Q: The target is HxsD, a His-Xaa-Ser system protein from Flavobacteriales.

Target sequence: MLKIKLKLNISNLNAVLHVLDSYDNEFKGDNFAFKAILSISDDLYSKLLRKAITERKNDKIFTISFKYHEAYALEAILRHFISNADEAYSDPYVKNTAHVIANKIHQEL

Starting minibinder: MTPAQRVERAELKTFLSISEFQRVQLAKRAKRGTSLSPEEIEEGFDYIDEGIAKAKRLIREVES

Structure prediction before any mutation:
Amino acid sequence: MLKIKLKLNISNLNAVLHVLDSYDNEFKGDNFAFKAILSISDDLYSKLLRKAITERKNDKIFTISFKYHEAYALEAILRHFISNADEAYSDPYVKNTAHVIANKIHQEL
Amino acid sequence: MTPAQRVERAELKTFLSISEFQRVQLAKRAKRGTSLSPEEIEEGFDYIDEGIAKAKRLIREVES
Repeated sequence: MLKIKLKLNISNLNAVLHVLDSYDNEFKGDNFAFKAILSISDDLYSKLLRKAITERKNDKIFTISFKYHEAYALEAILRHFISNADEAYSDPYVKNTAHVIANKIHQEL
Repeated sequence: MTPAQRVERAELKTFLSISEFQRVQLAKRAKRGTSLSPEEIEEGFDYIDEGIAKAKRLIREVES
């Protein structure tokens, strides 16, 4: 089974969790696509939160493996966050991390 | 307070704000249903609260 591997540190992972929190809070979609994306984002949040708890004392780079559909959804959510500066938190670190991680995922797809 | 200490305090306050939002969102997910077990939700709150407590301690140290 093909897996997409992403290397990041705990600070990067916490920024990604914040993007997922912002996505869930802001996205008020009204159709089938919104429900599908929201369901995937909920599972992504659970997966990434479990990883953050496991790695919370790790100060080095670690790897997270994603199924293809998880990686695709995560990139889409990250790019949504980047594009909606007026509707998202403007924290420069979080926005920069979203850019870096989305690009890393894109290279692996 | 030095300029470096003011920057550190600002960064800690931003982290604290983000962590408090994260706590609210975890509570919303728990209420509406999530794939996290009750035990994993509790661990999630503990993780967030550990970060909040640490940030508050570090802010106090910078301000003293």

A: Every structure and effect on binding here is computed, not measured.

Q: Binder Phe21 rests on target His18, Asp21 and Asn25, while Gln22 grazes target Leu17, Asp21, Tyr45 and Leu49. Would Phe21→Ala/Gln22→Leu make the binder better?

A: Probably, yes: predicted binding improves greatly, making this the running best. Leu22 settles against target Asn14, Leu17 and His18, while Ala21 only brushes His18. Binder Thr14 gains target Tyr93, and binder Ile18 gains Asn14 and Val94. Leucine's nonpolar packing plausibly helps, though neither edit is isolated.

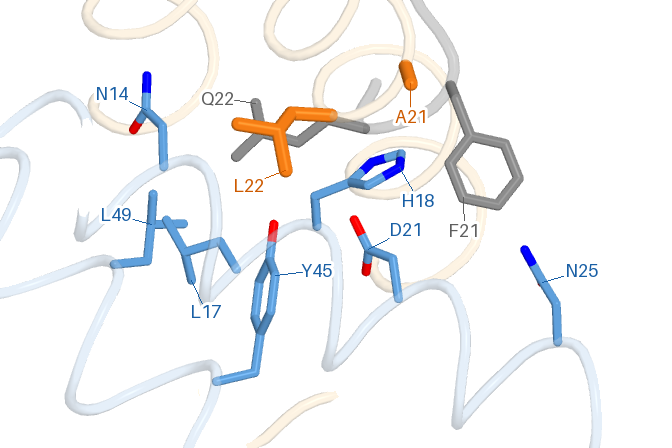
Phe21→Ala/Gln22→Leu, old side chains gray and new orange, with target residues including Asn14, Leu17 and His18 in blue. Here and below, any dashes link polar atoms that lie close in one sampled model; some don't hold up in repeat predictions, and the text doesn't count them.

Q: Binder Thr14 now meets target Tyr93; Glu39 has no steady partner. Does Thr14→Asn/Glu39→Arg help or harm binding?

A: It harms predicted binding badly. Asn14 only skims target Asp91 and Tyr93, and Arg39 stays unengaged. Threonine's methyl group may suit the aromatic ring better than a polar amide does.

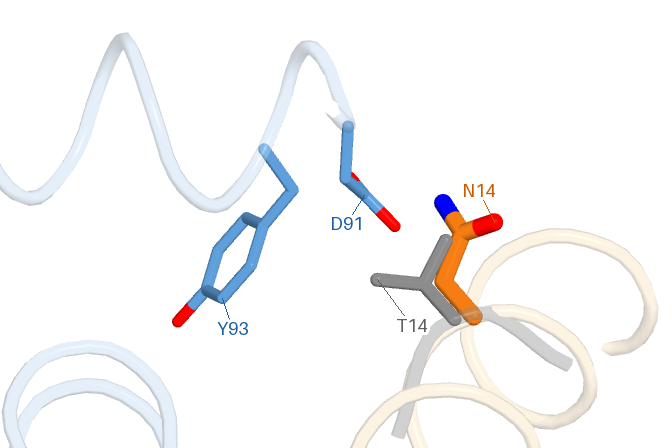
Thr14→Asn beside target Asp91 and Tyr93.

Q: Binder Lys31 has no lasting contact, Thr34 grazes target Ser46, and Gly44 grazes target Leu49 and Ile53. How does Lys31→Ala/Thr34→Ser/Gly44→Leu affect recognition?

A: Predicted recognition suffers severely, and no reliable bound arrangement emerges. Leucine might crowd a spot where glycine lets the helices approach closely, but the other edits could contribute.

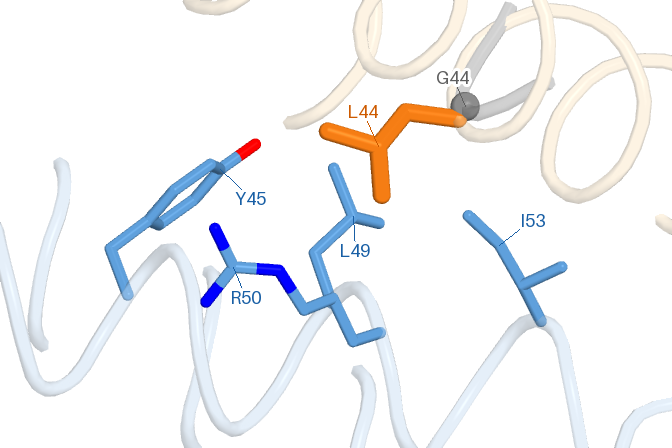
Gly44→Leu, overlaid on the earlier pose, near target Leu49 and Ile53.

Q: Binder Leu26 lies against target Leu49. Does Thr14→Ala/Leu26→Ile/Thr34→Gln, which also changes the partners of target Tyr93 and Ser46, make a weaker binder?

A: Yes, far weaker in the prediction, with its placement uncertain. Alanine offers Tyr93 less surface, and isoleucine, branching nearer the backbone, may fit Leu49 poorly.

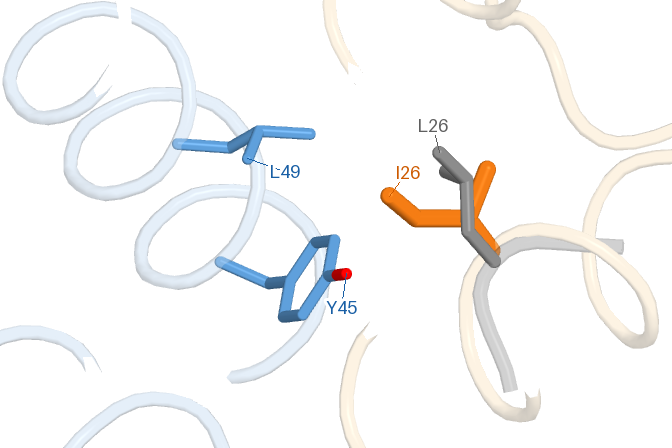
Leu26→Ile, overlaid on the earlier pose, near target Tyr45 and Leu49.

Q: Binder Glu50 forms a salt bridge with target Arg56, while Leu26 and Gly44 sit by target Leu49. Would I regret ordering Leu26→Glu/Gly44→Ile/Glu50→Lys?

A: Probably; expected binding gets much worse, with no convincing complex. Possible causes are a charge against nonpolar Leu49, added bulk at binder position 44, and lysine repelling Arg56.

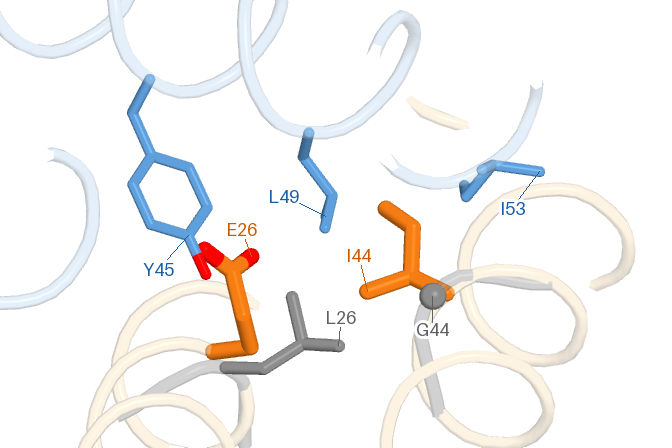
Leu26→Glu/Gly44→Ile, overlaid on the earlier pose, near target Tyr45, Leu49 and Ile53.

Q: In the binder's loop, Ser35 hydrogen-bonds to target Ser46 and, through backbone, Arg50. Is Leu26→Tyr/Ser35→Arg, again changing target Leu49's partner, an upgrade or a downgrade?

A: A large predicted downgrade. The binder cannot be placed reliably, so I can only infer that these larger side chains fit poorly where leucine and serine sit.

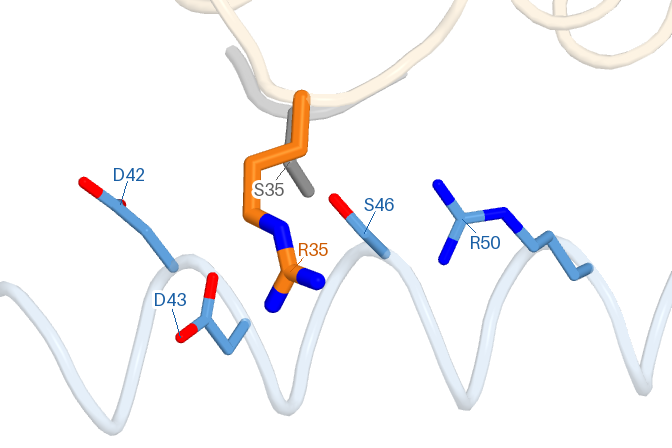
Ser35→Arg, overlaid on the earlier pose, near target Asp42, Ser46 and Arg50.

Q: On the binder's second helix, Glu43 leans on target Ile53, and Ile48 has no steady contact. Would Glu43→Ala/Ile48→Phe make the binder better?

A: Probably, yes; modelled binding improves, and both edits join the running best. Ala43 keeps the Ile53 contact, and Phe48 reaches target Leu49. Extra nonpolar packing may outweigh a new close approach between like charges, binder Arg32 and target Lys28.

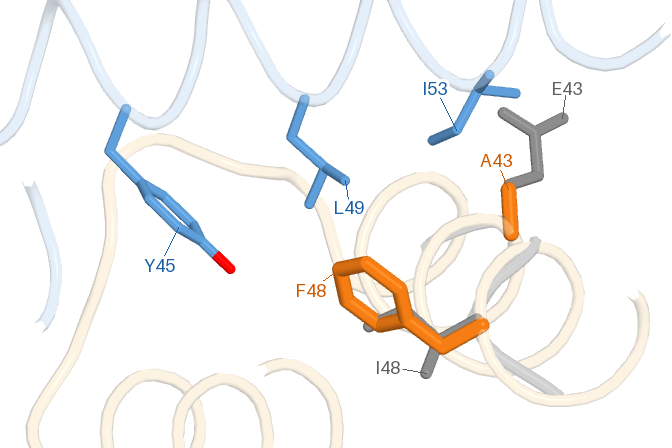
Glu43→Ala/Ile48→Phe beside target Tyr45, Leu49 and Ile53.

Q: Binder Leu22 covers target Asn14, Leu17 and His18, and Leu26 meets target Leu49. Tell me plainly whether Leu22→Arg/Leu26→Val helps or harms.

A: It harms computed binding greatly, leaving no trustworthy pose. Arginine probably brings charge into a partly nonpolar site, and valine may fall short of Leu49.

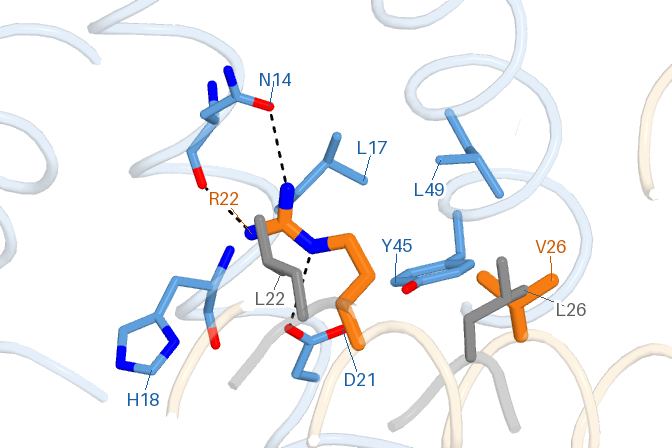
Leu22→Arg/Leu26→Val, overlaid on the earlier pose, near target Leu17, His18 and Leu49.

Q: On the binder's first helix, Glu8 lacks a steady partner, Phe15 rests on target Ser11, and Ala21 brushes target His18. What does Glu8→Arg/Phe15→Asp/Ala21→Phe do to recognition?

A: Recognition is predicted to improve, and this becomes the running best. Arg8 stays unengaged, Asp15 hardly reaches Ser11, and the restored Phe21 lies against target His18 and Asp21. Binder Thr34 and Ser35 gain hydrogen bonds to target Asp42, and binder Arg32 no longer nears target Lys28, though binder Gln25 and Arg29 lose target Asn25 and Asp24, respectively. Both ring and loop may contribute.

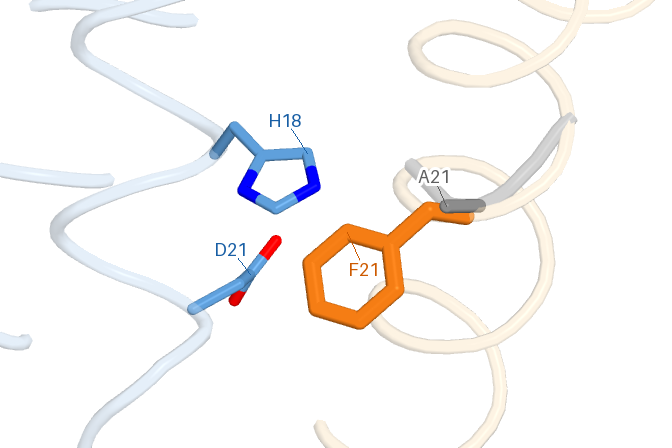
Ala21→Phe beside target His18 and Asp21.

Q: Besides that ring, binder Gln25 touches target Asp21, and Ser35 now bonds to target Asp42, Asp43, Ser46 and Arg50. Does Phe21→Arg/Gln25→Lys/Ser35→Gly weaken binding?

A: No, predicted binding is about the same, so the running best stays. Arg21 still meets target His18, but Gly35 loses serine's hydrogen bonds, and binder Thr34 loses its own. New salt bridges, from binder Lys25 to target Asp24 and binder Arg32 to target Asp42, may compensate.

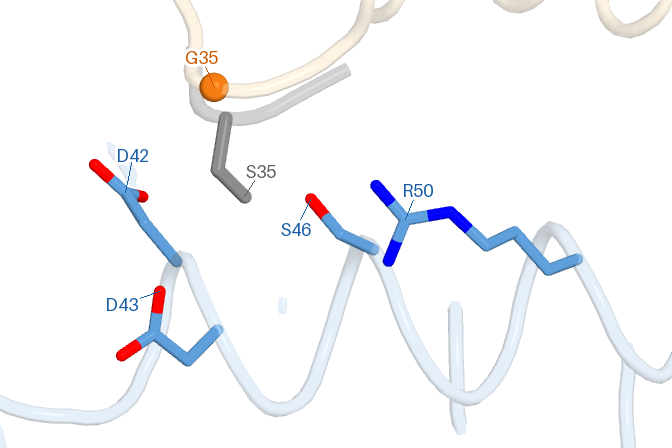
Ser35→Gly beside target Asp42, Asp43, Ser46 and Arg50.

Q: Binder Leu36 sits against target Ser46 and Arg50, Phe48 against target Leu49, and Glu50 pairs with target Arg56. Is Leu36→Arg/Phe48→Val/Glu50→Trp something I'd regret ordering?

A: Probably; modelled binding falls sharply, and no dependable complex forms. Arg36 would put positive charge beside target Arg50, valine has less reach, and tryptophan cannot keep the salt bridge. Any could matter.

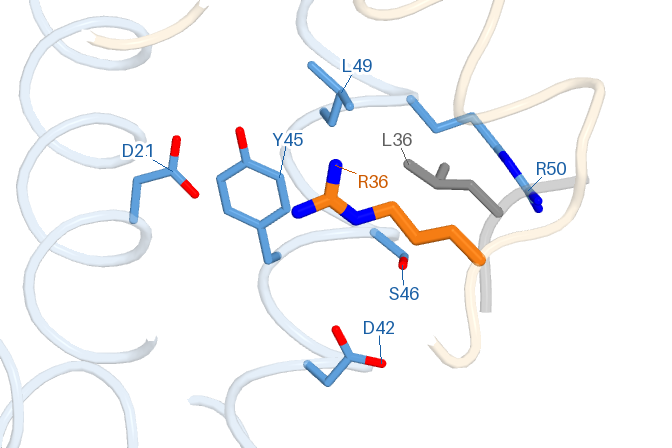
Leu36→Arg, overlaid on the earlier pose, near target Tyr45, Ser46 and Arg50.

Q: Binder Ile18 nestles among target Asn14, His18, Tyr93 and Val94; Leu36 meets target Ser46 and Arg50; Ala43 now grazes target Ile53. Is Ile18→Ala/Leu36→Met/Ala43→Arg an upgrade or a downgrade?

A: A steep predicted downgrade. Ala18 loses steady contact, Met36 shifts to target Tyr45 and Ser46, and Arg43 only skims Ile53. Binder Thr14, Leu22 and Ser35 also lose contacts. Shrinking Ile18 may loosen its neighbours, though the loop edit could share the blame.

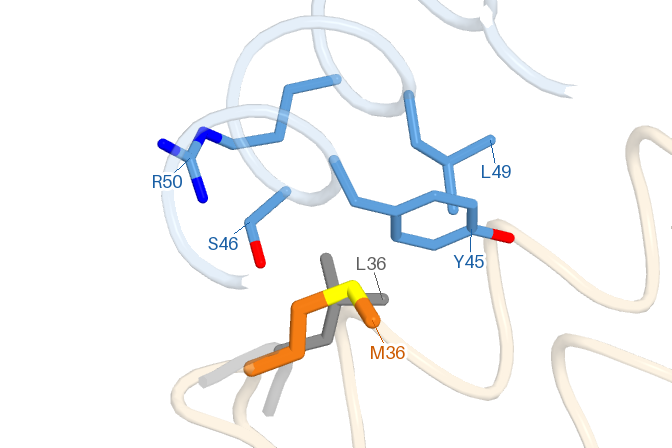
Leu36→Met beside target Tyr45, Ser46 and Arg50.

Q: Binder Glu20 and Ala27 have no steady contacts, whereas Leu22 engages target Asn14, Leu17 and His18. Would Glu20→Gln/Leu22→Pro/Ala27→Gly make the binder better?

A: Probably not; it looks far worse in the prediction. Pro22 merely brushes target Asp21 and Tyr45, and binder Thr14 and Ile18 lose target Tyr93, despite contacts gained farther along the helix. Gln20 and Gly27 remain unengaged. Proline and glycine both tend to destabilise helices, which may explain the loss.

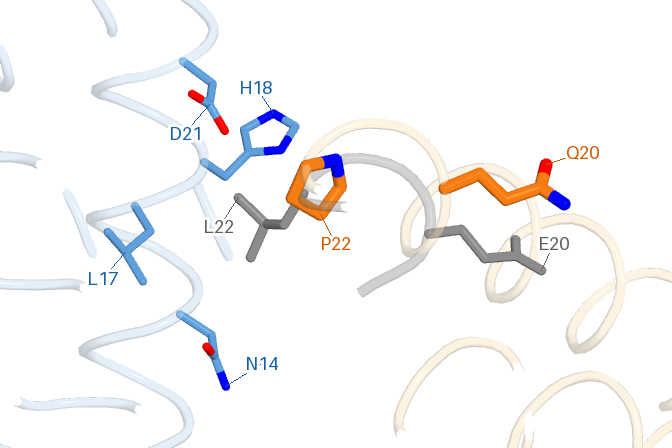
Glu20→Gln/Leu22→Pro with target Asn14, Leu17, His18 and Asp21.

Q: Binder Arg29 forms salt bridges with target Asp21 and Asp42 and lies on Tyr45; binder Ala43 grazes target Ile53. Does Arg29→Met/Ala43→Ile help or harm?

A: It harms expected binding severely, and the binder's position becomes uncertain. Uncharged methionine cannot pair with those aspartates, a likely cause, although isoleucine's effect is not separated.

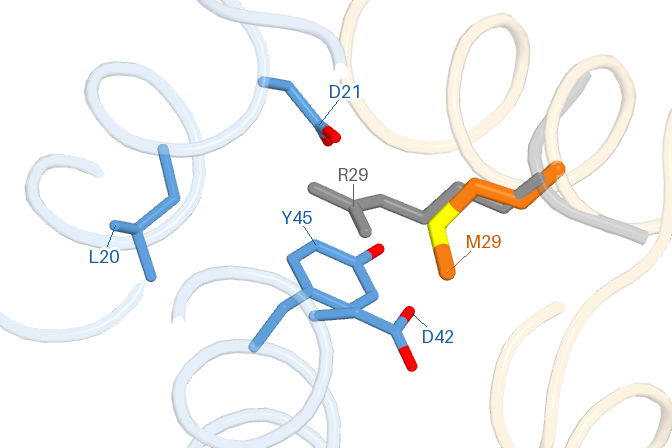
Arg29→Met, overlaid on the earlier pose, near target Asp21, Asp42 and Tyr45.

Q: Binder Ile18 spans target Asn14, His18, Tyr93 and Val94, while Gly33 just reaches target Asp42. Could you explain how Ile18→Asn/Gly33→Tyr affects recognition?

A: Predicted recognition suffers. Asn18 hydrogen-bonds to His18 and rests on it, but gives up the other partners; Tyr33 only brushes Asp42. Binder Thr14 loses Tyr93, and binder Thr34 its bond to Asp42. A polar bond seems a poor substitute for isoleucine's broad packing.

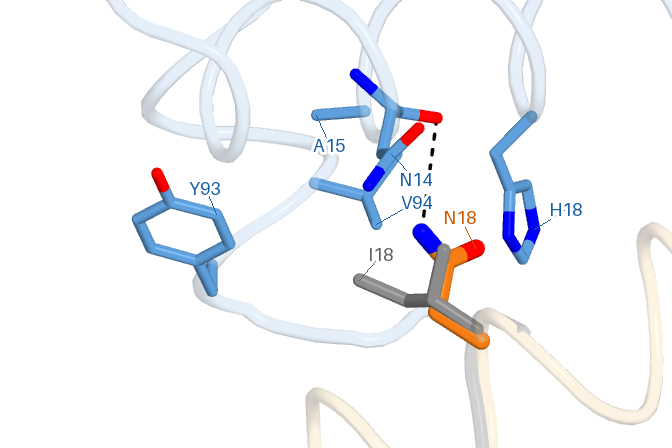
Ile18→Asn beside target Asn14, His18, Tyr93 and Val94.

Q: Binder Ile18 and Leu22 both press against target Asn14 and His18. Does Ile18→Ser/Leu22→Trp make a weaker binder?

A: Yes, much weaker by prediction, with no credible docking. Serine is plausibly too small and polar, and tryptophan too bulky.

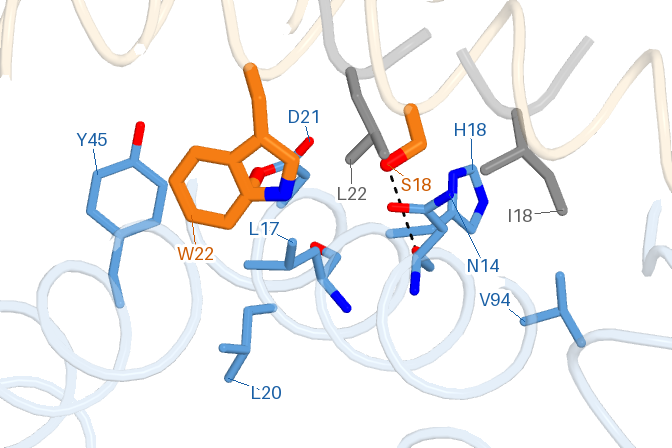
Ile18→Ser/Leu22→Trp, overlaid on the earlier pose, near target Asn14, Leu17, His18 and Val94.

Q: Which variant ranks highest overall?

A: The one carrying Glu8→Arg/Phe15→Asp/Gln22→Leu/Glu43→Ala/Ile48→Phe, with Phe21 restored. It is predicted to bind far better than the start, through a confidently modelled interface.

Its sequence: MTPAQRVRRAELKTDLSISEFLRVQLAKRAKRGTSLSPEEIEAGFDYFDEGIAKAKRLIREVES

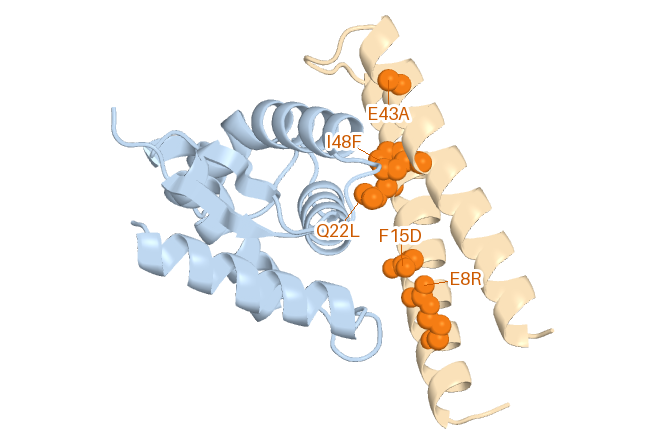
The whole final complex, target pale blue and binder pale orange, with side chains that differ from the start as orange spheres.

Q: What does this target want from a binder?

A: The predictions favor medium-sized nonpolar side chains on the binder's first helix: Ile18 and Leu22 over target Asn14, Leu17, His18, Tyr93 and Val94, and Leu26 by target Leu49. Binder Thr14 and Phe21 extend that packing, though position 21 seems more tolerant.

They also favor complementary charges: binder Arg29 between target Asp21 and Asp42, and binder Glu40 and Glu50 opposite target Arg50 and Arg56. In the binder's loop, Leu36 supplies packing, while small, polar Thr34 and Ser35 supply hydrogen bonds that salt bridges elsewhere may replace. On its second helix, aromatic Tyr47 covers target Ile10, Ala52 and Ile53 and hydrogen-bonds to Asn14, while binder Phe48 covers target Leu49.

The predictions disfavor small or polar residues at binder position 18; charge, proline or great bulk at 22; replacing Leu26; enlarging Gly44; and removing the charge pairs at 29 and 50. Because every variant combines edits, each preference remains an inference.